# Side-chain requirements of a nanobody directed at a LexA DNA-binding domain

A helical surface that mixes apolar and charged side chains poses a double problem: a binder must shield the hydrocarbon from water while leaving each charge solvated or suitably paired. The site considered here, on a LexA repressor DNA-binding domain-containing protein from Pseudomonas, sets leucine, alanine, valine and phenylalanine among several glutamates and a few basic residues.

The target sequence is: MPNEQEADMANDLTEGQRKVLLAVEAFMHENLYPPTRAELAEVLGMASHNGPQEHLVALEKKGYVKLIPGTARGIQVLRSSS

The starting binder is a 124-residue nanobody: AVQLQASGGGFVQPGGSLRLSCAASGFDFRYAGMGWFRQAPGKEREFVSYILIVVGLTYYADSVKGRFTISRDNSKNTVYLQMNSLRAEDTATYYCAKKLRLTANVRPEEYYYWGQGTQVTVSS

Co-folded model of the target and the binder:
Amino acid sequence: MPNEQEADMANDLTEGQRKVLLAVEAFMHENLYPPTRAELAEVLGMASHNGPQEHLVALEKKGYVKLIPGTARGIQVLRSSS
Amino acid sequence: AVQLQASGGGFVQPGGSLRLSCAASGFDFRYAGMGWFRQAPGKEREFVSYILIVVGLTYYADSVKGRFTISRDNSKNTVYLQMNSLRAEDTATYYCAKKLRLTANVRPEEYYYWGQGTQVTVSS
Repeated sequence: MPNEQEADMANDLTEGQRKVLLAVEAFMHENLYPPTRAELAEVLGMASHNGPQEHLVALEKKGYVKLIPGTARGIQVLRSSS
Repeated sequence: AVQLQASGGGFVQPGGSLRLSCAASGFDFRYAGMGWFRQAPGKEREFVSYILIVVGLTYYADSVKGRFTISRDNSKNTVYLQMNSLRAEDTATYYCAKKLRLTANVRPEEYYYWGQGTQVTVSS
């Protein structure tokens, strides 16, 4: 059934979510391993290491990433931003 | 091999404008973190501006905020630095650089790949 947010699924990422996904992809491409939340926050200029987490949770919910508990680098990209 | 070619320097009067270009090759431009640095004679190389290409996120040194704009053209694999309201203290050799890995640090030691410099001279 449809999600409770009533968001337009054809336009399915917010700008913040898109930027986080793109930064994960760029980091993995350039560094050859997934970023930590701290590294993502730093790359994106966020003040808090928790800044990316809300977006990552939303990206997982939307099927773009898988978040693996118990590891610092537990991000798998399942569906690319483009 | 990574290649960066900076161009567009020149002589300009105070208050004038110049646009620098950095043509890049040898890597996937979309994923790069790239920056502009400058060095005046007898001074250490200093950070000017940075762009994370894929998202268009930019940073500027305080001394250039509001006067300089970094941008990119993905179709040409080129980063630009638009320099407006130029001052004598902007006189320097300007270098473009690419980070080896994506980090938040703007220090020159984080940039492994460097282009040759282009001279900007601001004088009456």

All structures, and all judgements that a mutation strengthens, weakens or preserves binding, are computed rather than measured. Numbering runs sequentially along each chain and follows no antibody scheme; residues belong to the binder unless assigned to the target. Each variant is made from, and compared with, the best design so far, called the parent.

1. Tyr31→Leu with Tyr59→Asp appears to impair predicted binding severely. In the parent, Tyr31 of CDR1 lies against target Ala26, His29 and Glu30, while Tyr59 of CDR2 hydrogen-bonds to the backbone of target Gly45. The variant cannot be placed reliably on the target, and the loss of either tyrosine could be responsible.

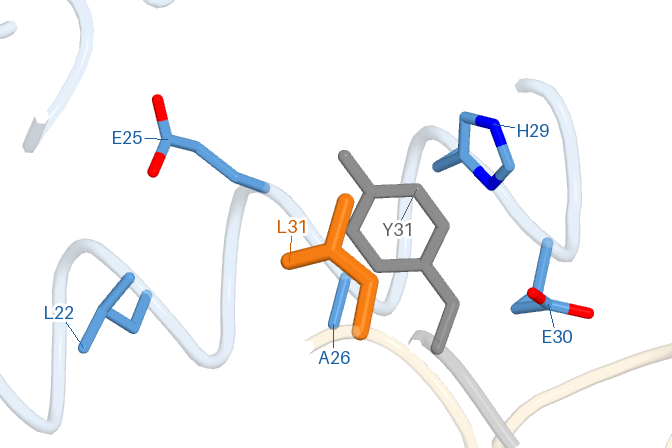
Tyr31→Leu beside target Ala26, His29 and Glu30, with the old side chain gray, the new one orange and target residues blue. In every panel, a dashed line is a polar contact in that particular model; the text follows the consensus of the predictions, so the two can differ.

2. For the variant carrying Tyr31→Thr and Arg101→Thr, computed affinity declines steeply. No dependable binding geometry emerges. Threonine is probably too short to replace either the ring at 31 or the CDR3 arginine's hydrogen bond to the backbone of target Asn31, but the two effects cannot be separated.

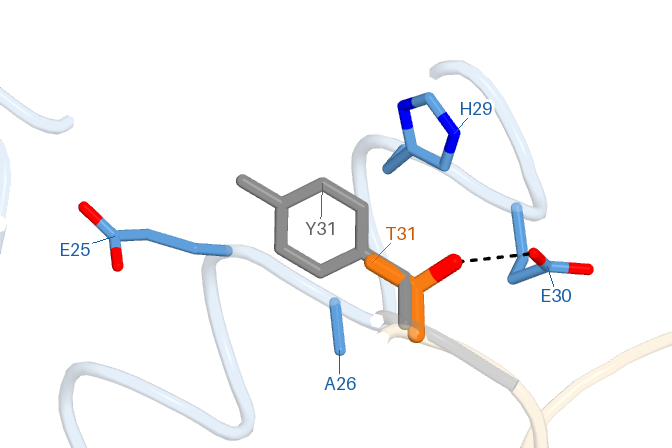
Tyr31→Thr near target Glu25, Ala26, His29 and Glu30.

3. Lys98→Tyr, placed in the parent, shifts predicted binding unfavorably. Lys98 of CDR3 forms a salt bridge with target Glu30, which a neutral tyrosine cannot reproduce. Because the variant's position is uncertain, lost charge and added bulk are both possible causes.

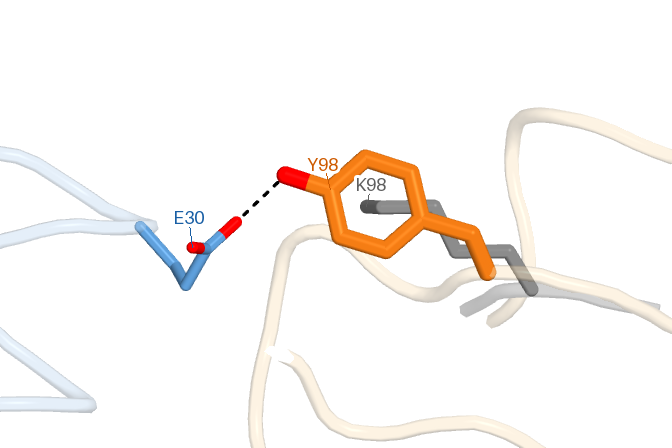
Lys98→Tyr and target Glu30.

4. The sequence containing Leu102→His is predicted to bind more loosely. Leu102 of CDR3 rests on target Ala26, Phe27 and Glu30, and its backbone hydrogen-bonds to target Asn31. The variant has no well-defined placement; a polar imidazole plausibly suits this largely apolar patch less well.

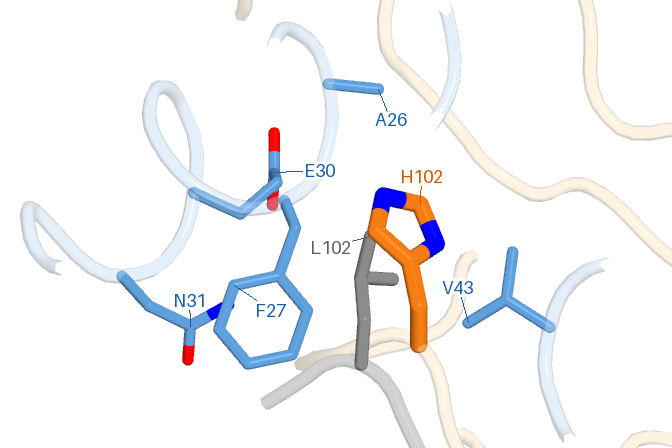
Leu102→His among target Ala26, Phe27, Glu30, Asn31 and Val43.

5. Tyr31→Asn with Val55→Leu is expected to weaken binding greatly. The pair removes the CDR1 ring and enlarges a CDR2 residue that meets target Lys19 and Leu22, and no trustworthy complex results. Loss of Tyr31 is shared with variants 1 and 2, which casts suspicion on it without isolating it.

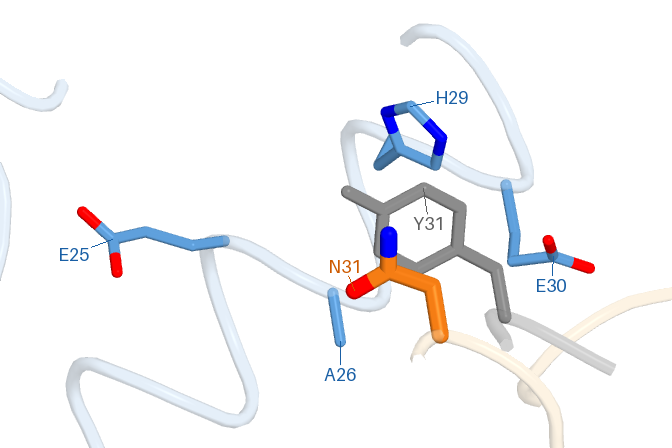
Tyr31→Asn facing target Glu25, Ala26, His29 and Glu30.

6. Asp28→Asn with Arg101→Lys appears to improve modelled binding. Asn28 keeps the aspartate's contact with target His29, and Lys101 still touches target Asn31, though without the arginine's hydrogen bond. No contact is gained, but removing a negative charge near a glutamate-rich helix may help. Both mutations are carried forward.

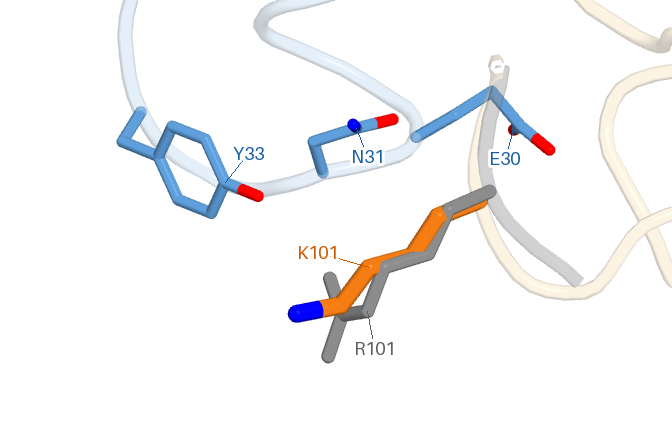
Arg101→Lys beside target Glu30, Asn31 and Tyr33.

7. For the variant with Asn105→Pro and Glu110→Asn, predicted affinity improves. Neither CDR3 position contacts the target steadily, before or after, yet the interface rearranges. Asn28 gains a hydrogen bond to target His29, the Leu102 backbone gains one to target Glu30, and Tyr31 exchanges target Glu30 for Glu25. The Lys98 salt bridge and the contact of Lys101 with target Asn31 disappear. Proline may restrain the loop in a useful shape, although its contribution is not isolated. Both mutations enter the parent.

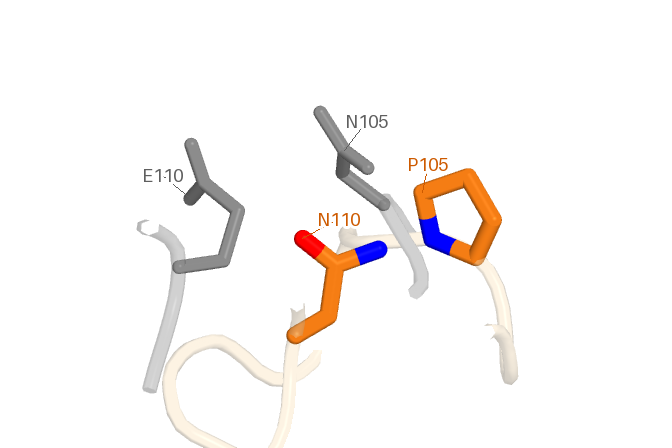
Asn105→Pro and Glu110→Asn, with no target residue near enough to draw.

8. Introducing Val55→Trp and Leu102→Asp shifts computed binding sharply for the worse. In the parent, Val55 sits against target Lys19, Leu22 and Ala23, and Leu102 against target Ala26 and Val43. The variant finds no convincing orientation, perhaps because the indole crowds the helix, the carboxylate is costly to bury, or both.

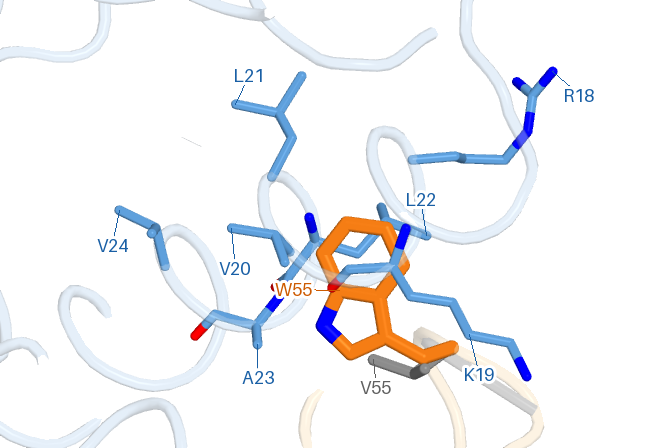
Val55→Trp, with the variant laid onto the parent's pose, near target Lys19, Leu22 and Ala23.

9. The sequence containing Ile53→Val is predicted to bind about as tightly as the parent. Neither side chain at this CDR2 position makes a lasting target contact, so one carbon fewer presumably matters little. Ile53 is retained.

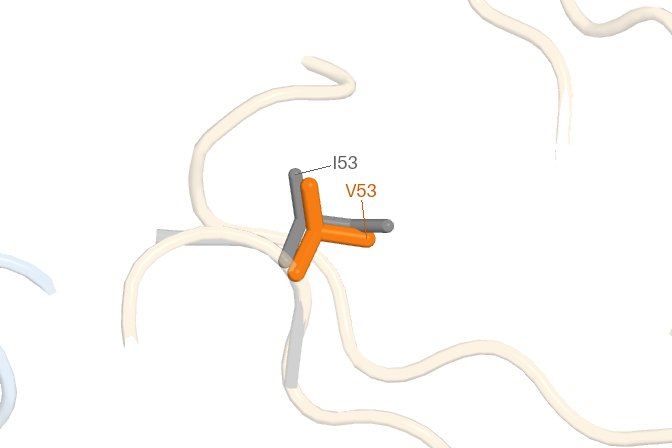
Ile53→Val, with no target residue within drawing distance.

10. Tyr111→Phe is expected to improve binding. This CDR3 residue has no steady target contact with or without its hydroxyl, but Val55 now reaches target Leu44. The effect seems indirect, and the contacts do not reveal its mechanism. Phe111 is carried forward.

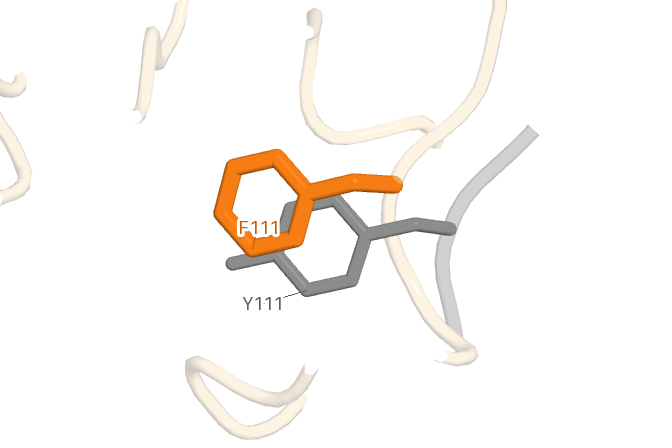
Tyr111→Phe, with no target residue close enough to show.

11. Tyr31→Arg appears to impair predicted binding greatly. Arginine keeps the contacts with target Ala26 and His29 but loses that with target Glu25, and Val55 parts from target Leu44. This single mutation establishes the importance of Tyr31 in the model and suggests that, even near glutamates, a flexible cation is no substitute for a flat ring.

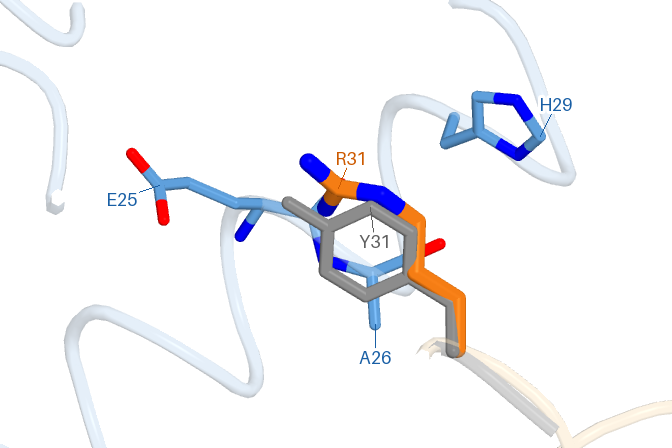
Tyr31→Arg against target Glu25, Ala26 and His29.

12. For the variant combining Leu52→Val and Leu57→Tyr, modelled affinity falls steeply. In CDR2, residue 52 still only grazes target Val43, while Tyr57 keeps the leucine's contact with target Leu44 and adds target Gly45. Elsewhere, Tyr31 loses target Glu25 and Thr103 loses target Glu42, suggesting that one or both mutations disturb the seating of the other loops.

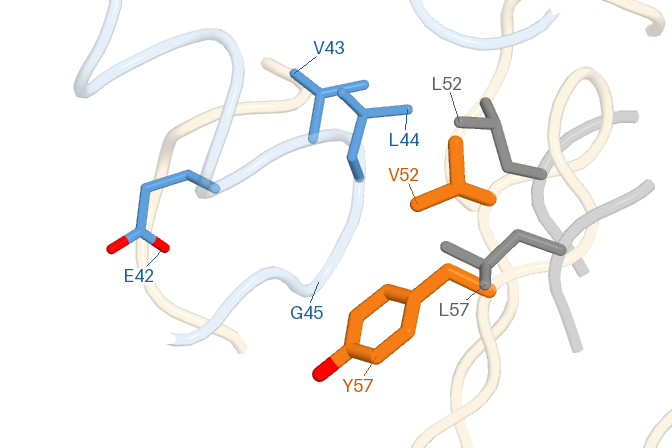
Leu57→Tyr and Leu52→Val beside target Glu42, Val43, Leu44 and Gly45.

13. Leu52→Ile, placed in the parent, causes a large unfavorable shift in predicted binding. The variant cannot be positioned with confidence, which the marginal contact of Leu52 with target Val43 does not explain. Isoleucine and valine both branch at the β-carbon, so such branching may distort CDR2 here and in variant 12.

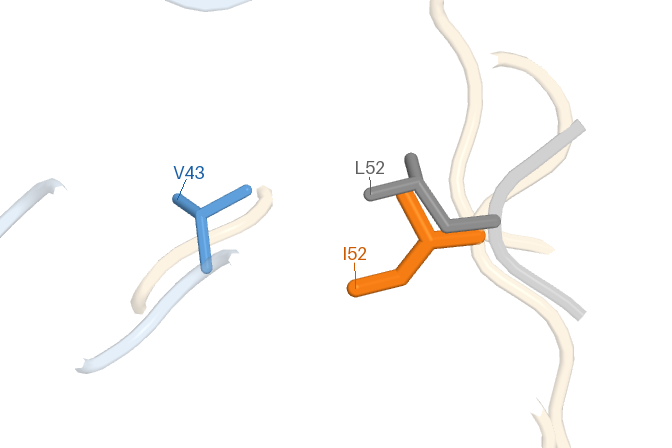
Leu52→Ile and target Val43.

14. The sequence containing Val54→Leu binds with essentially unchanged computed tightness. The longer CDR2 side chain keeps target Leu22 and adds target Ala26. Meanwhile Val55 trades target Leu44 for Ala23, and Tyr31 loses target Glu25. Gains and losses apparently cancel, and Val54 stays.

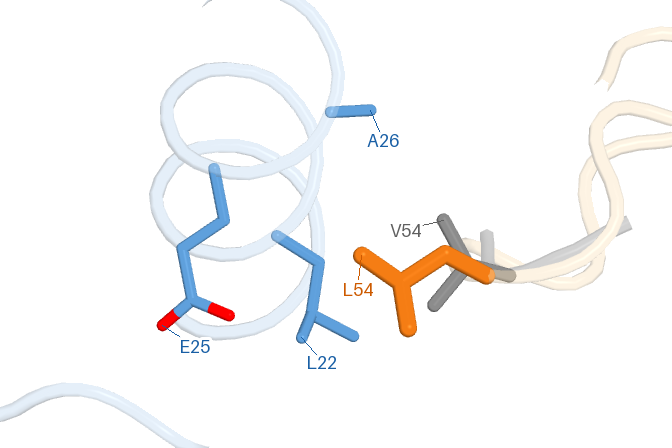
Val54→Leu near target Leu22, Glu25 and Ala26.

15. Asn28→Asp with Leu102→Ser is expected to weaken binding severely. Asp28 only brushes target His29, against which the asparagine rests. Ser102 keeps the backbone hydrogen bond to target Glu30 and adds one from its side chain, but gives up the leucine's packing on target Ala26, Glu30 and Val43. Thr103 also loses target Glu39 and Glu42, while Val55 gains target Ala23. The new polar bond probably cannot repay the lost apolar burial, though the restored charge may contribute.

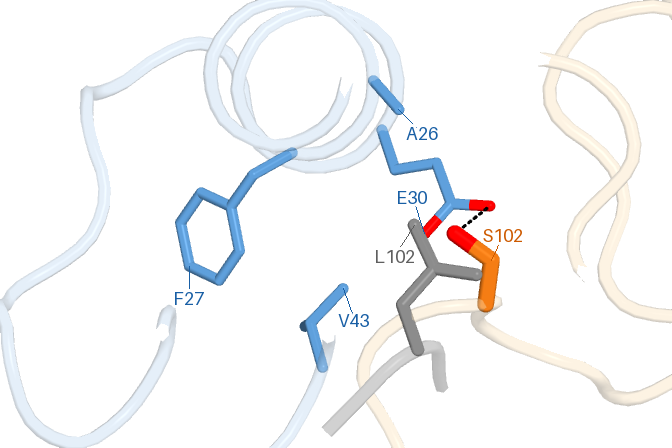
Leu102→Ser among target Ala26, Phe27, Glu30 and Val43.

16. Lys101→Arg with Pro105→Asp appears to impair computed binding greatly. Whereas Lys101 only skims target Glu30, Arg101 hydrogen-bonds to the backbone of target Asn31; residue 105 still makes no steady contact. Other starting contacts return, namely the Lys98 salt bridge and those of Leu102 with target Phe27 and Asn31. However, Asn28 leaves target His29, Thr103 leaves target Phe27, and the Leu102 backbone releases target Glu30. This partial reversal of variant 7 is consistent with proline shaping CDR3, although neither mutation is tested alone.

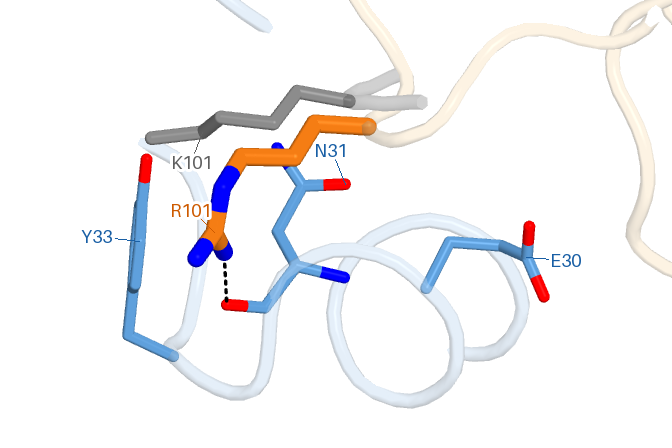
Lys101→Arg, with the parent laid onto the new pose, near target Glu30, Asn31 and Tyr33.

17. For the Tyr31→Pro variant, predicted affinity declines sharply. Like arginine, proline touches target Ala26 and His29 but misses target Glu25. It lacks the broad aromatic face and may also strain the CDR1 backbone.

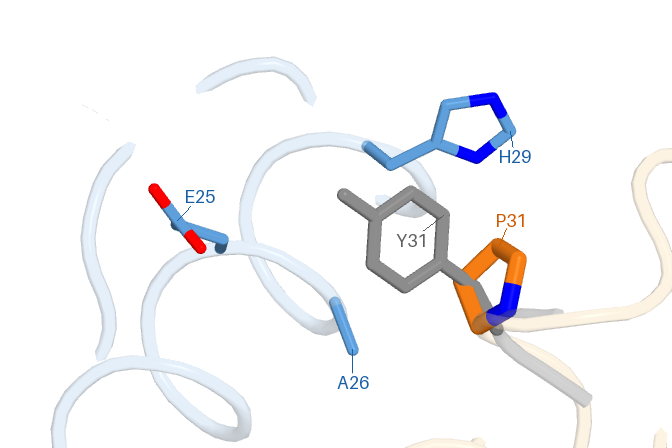
Tyr31→Pro beside target Glu25, Ala26 and His29.

The best design is variant 10, which carries Asp28→Asn, Arg101→Lys, Asn105→Pro, Glu110→Asn and Tyr111→Phe. It is predicted to bind far better than the starting nanobody, and its interface is modelled with confidence.

Its sequence is: AVQLQASGGGFVQPGGSLRLSCAASGFNFRYAGMGWFRQAPGKEREFVSYILIVVGLTYYADSVKGRFTISRDNSKNTVYLQMNSLRAEDTATYYCAKKLKLTAPVRPENFYYWGQGTQVTVSS

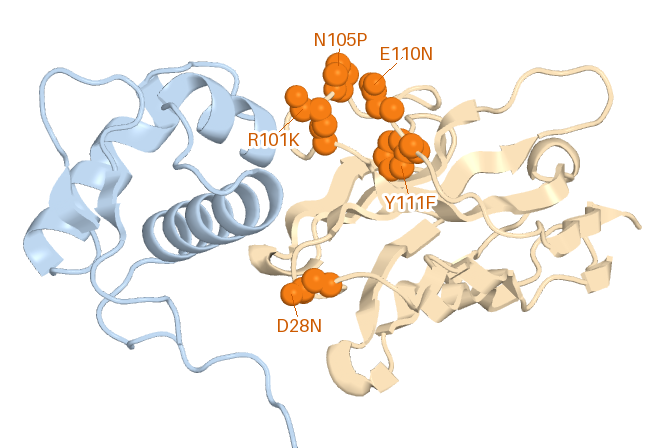
The final complex, with the target pale blue, the binder pale orange and the side chains that differ from the start as orange spheres.

The predictions favor a binder that covers this site with well-fitted aromatic and aliphatic side chains. Tyrosine is preferred at 31, across target Glu25, Ala26 and His29, and leucine at 102, on target Ala26, Glu30 and Val43 with a backbone hydrogen bond to that glutamate. Val54, Val55 and Leu57 together cover target Lys19, Leu22 and Leu44, and position 54 also tolerates leucine. Neutral Asn28 meets target His29, while Thr103, never itself varied, lies on target Phe27, Glu39 and Glu42. Around these contacts, the predictions favor Leu52, Phe111, Pro105 together with Asn110, and Lys101 together with Asn28.

They disfavor the nonaromatic replacements tried at 31, polar or charged residues at 102, β-branching at 52 and, at least in the starting design, tyrosine at 98. Larger residues at 55 and 57 are suspect, but occur only alongside other mutations. An added hydrogen bond or salt bridge does not by itself ensure better predicted binding; preserving the packing, and the loop residues that seem to support it, is the better guide.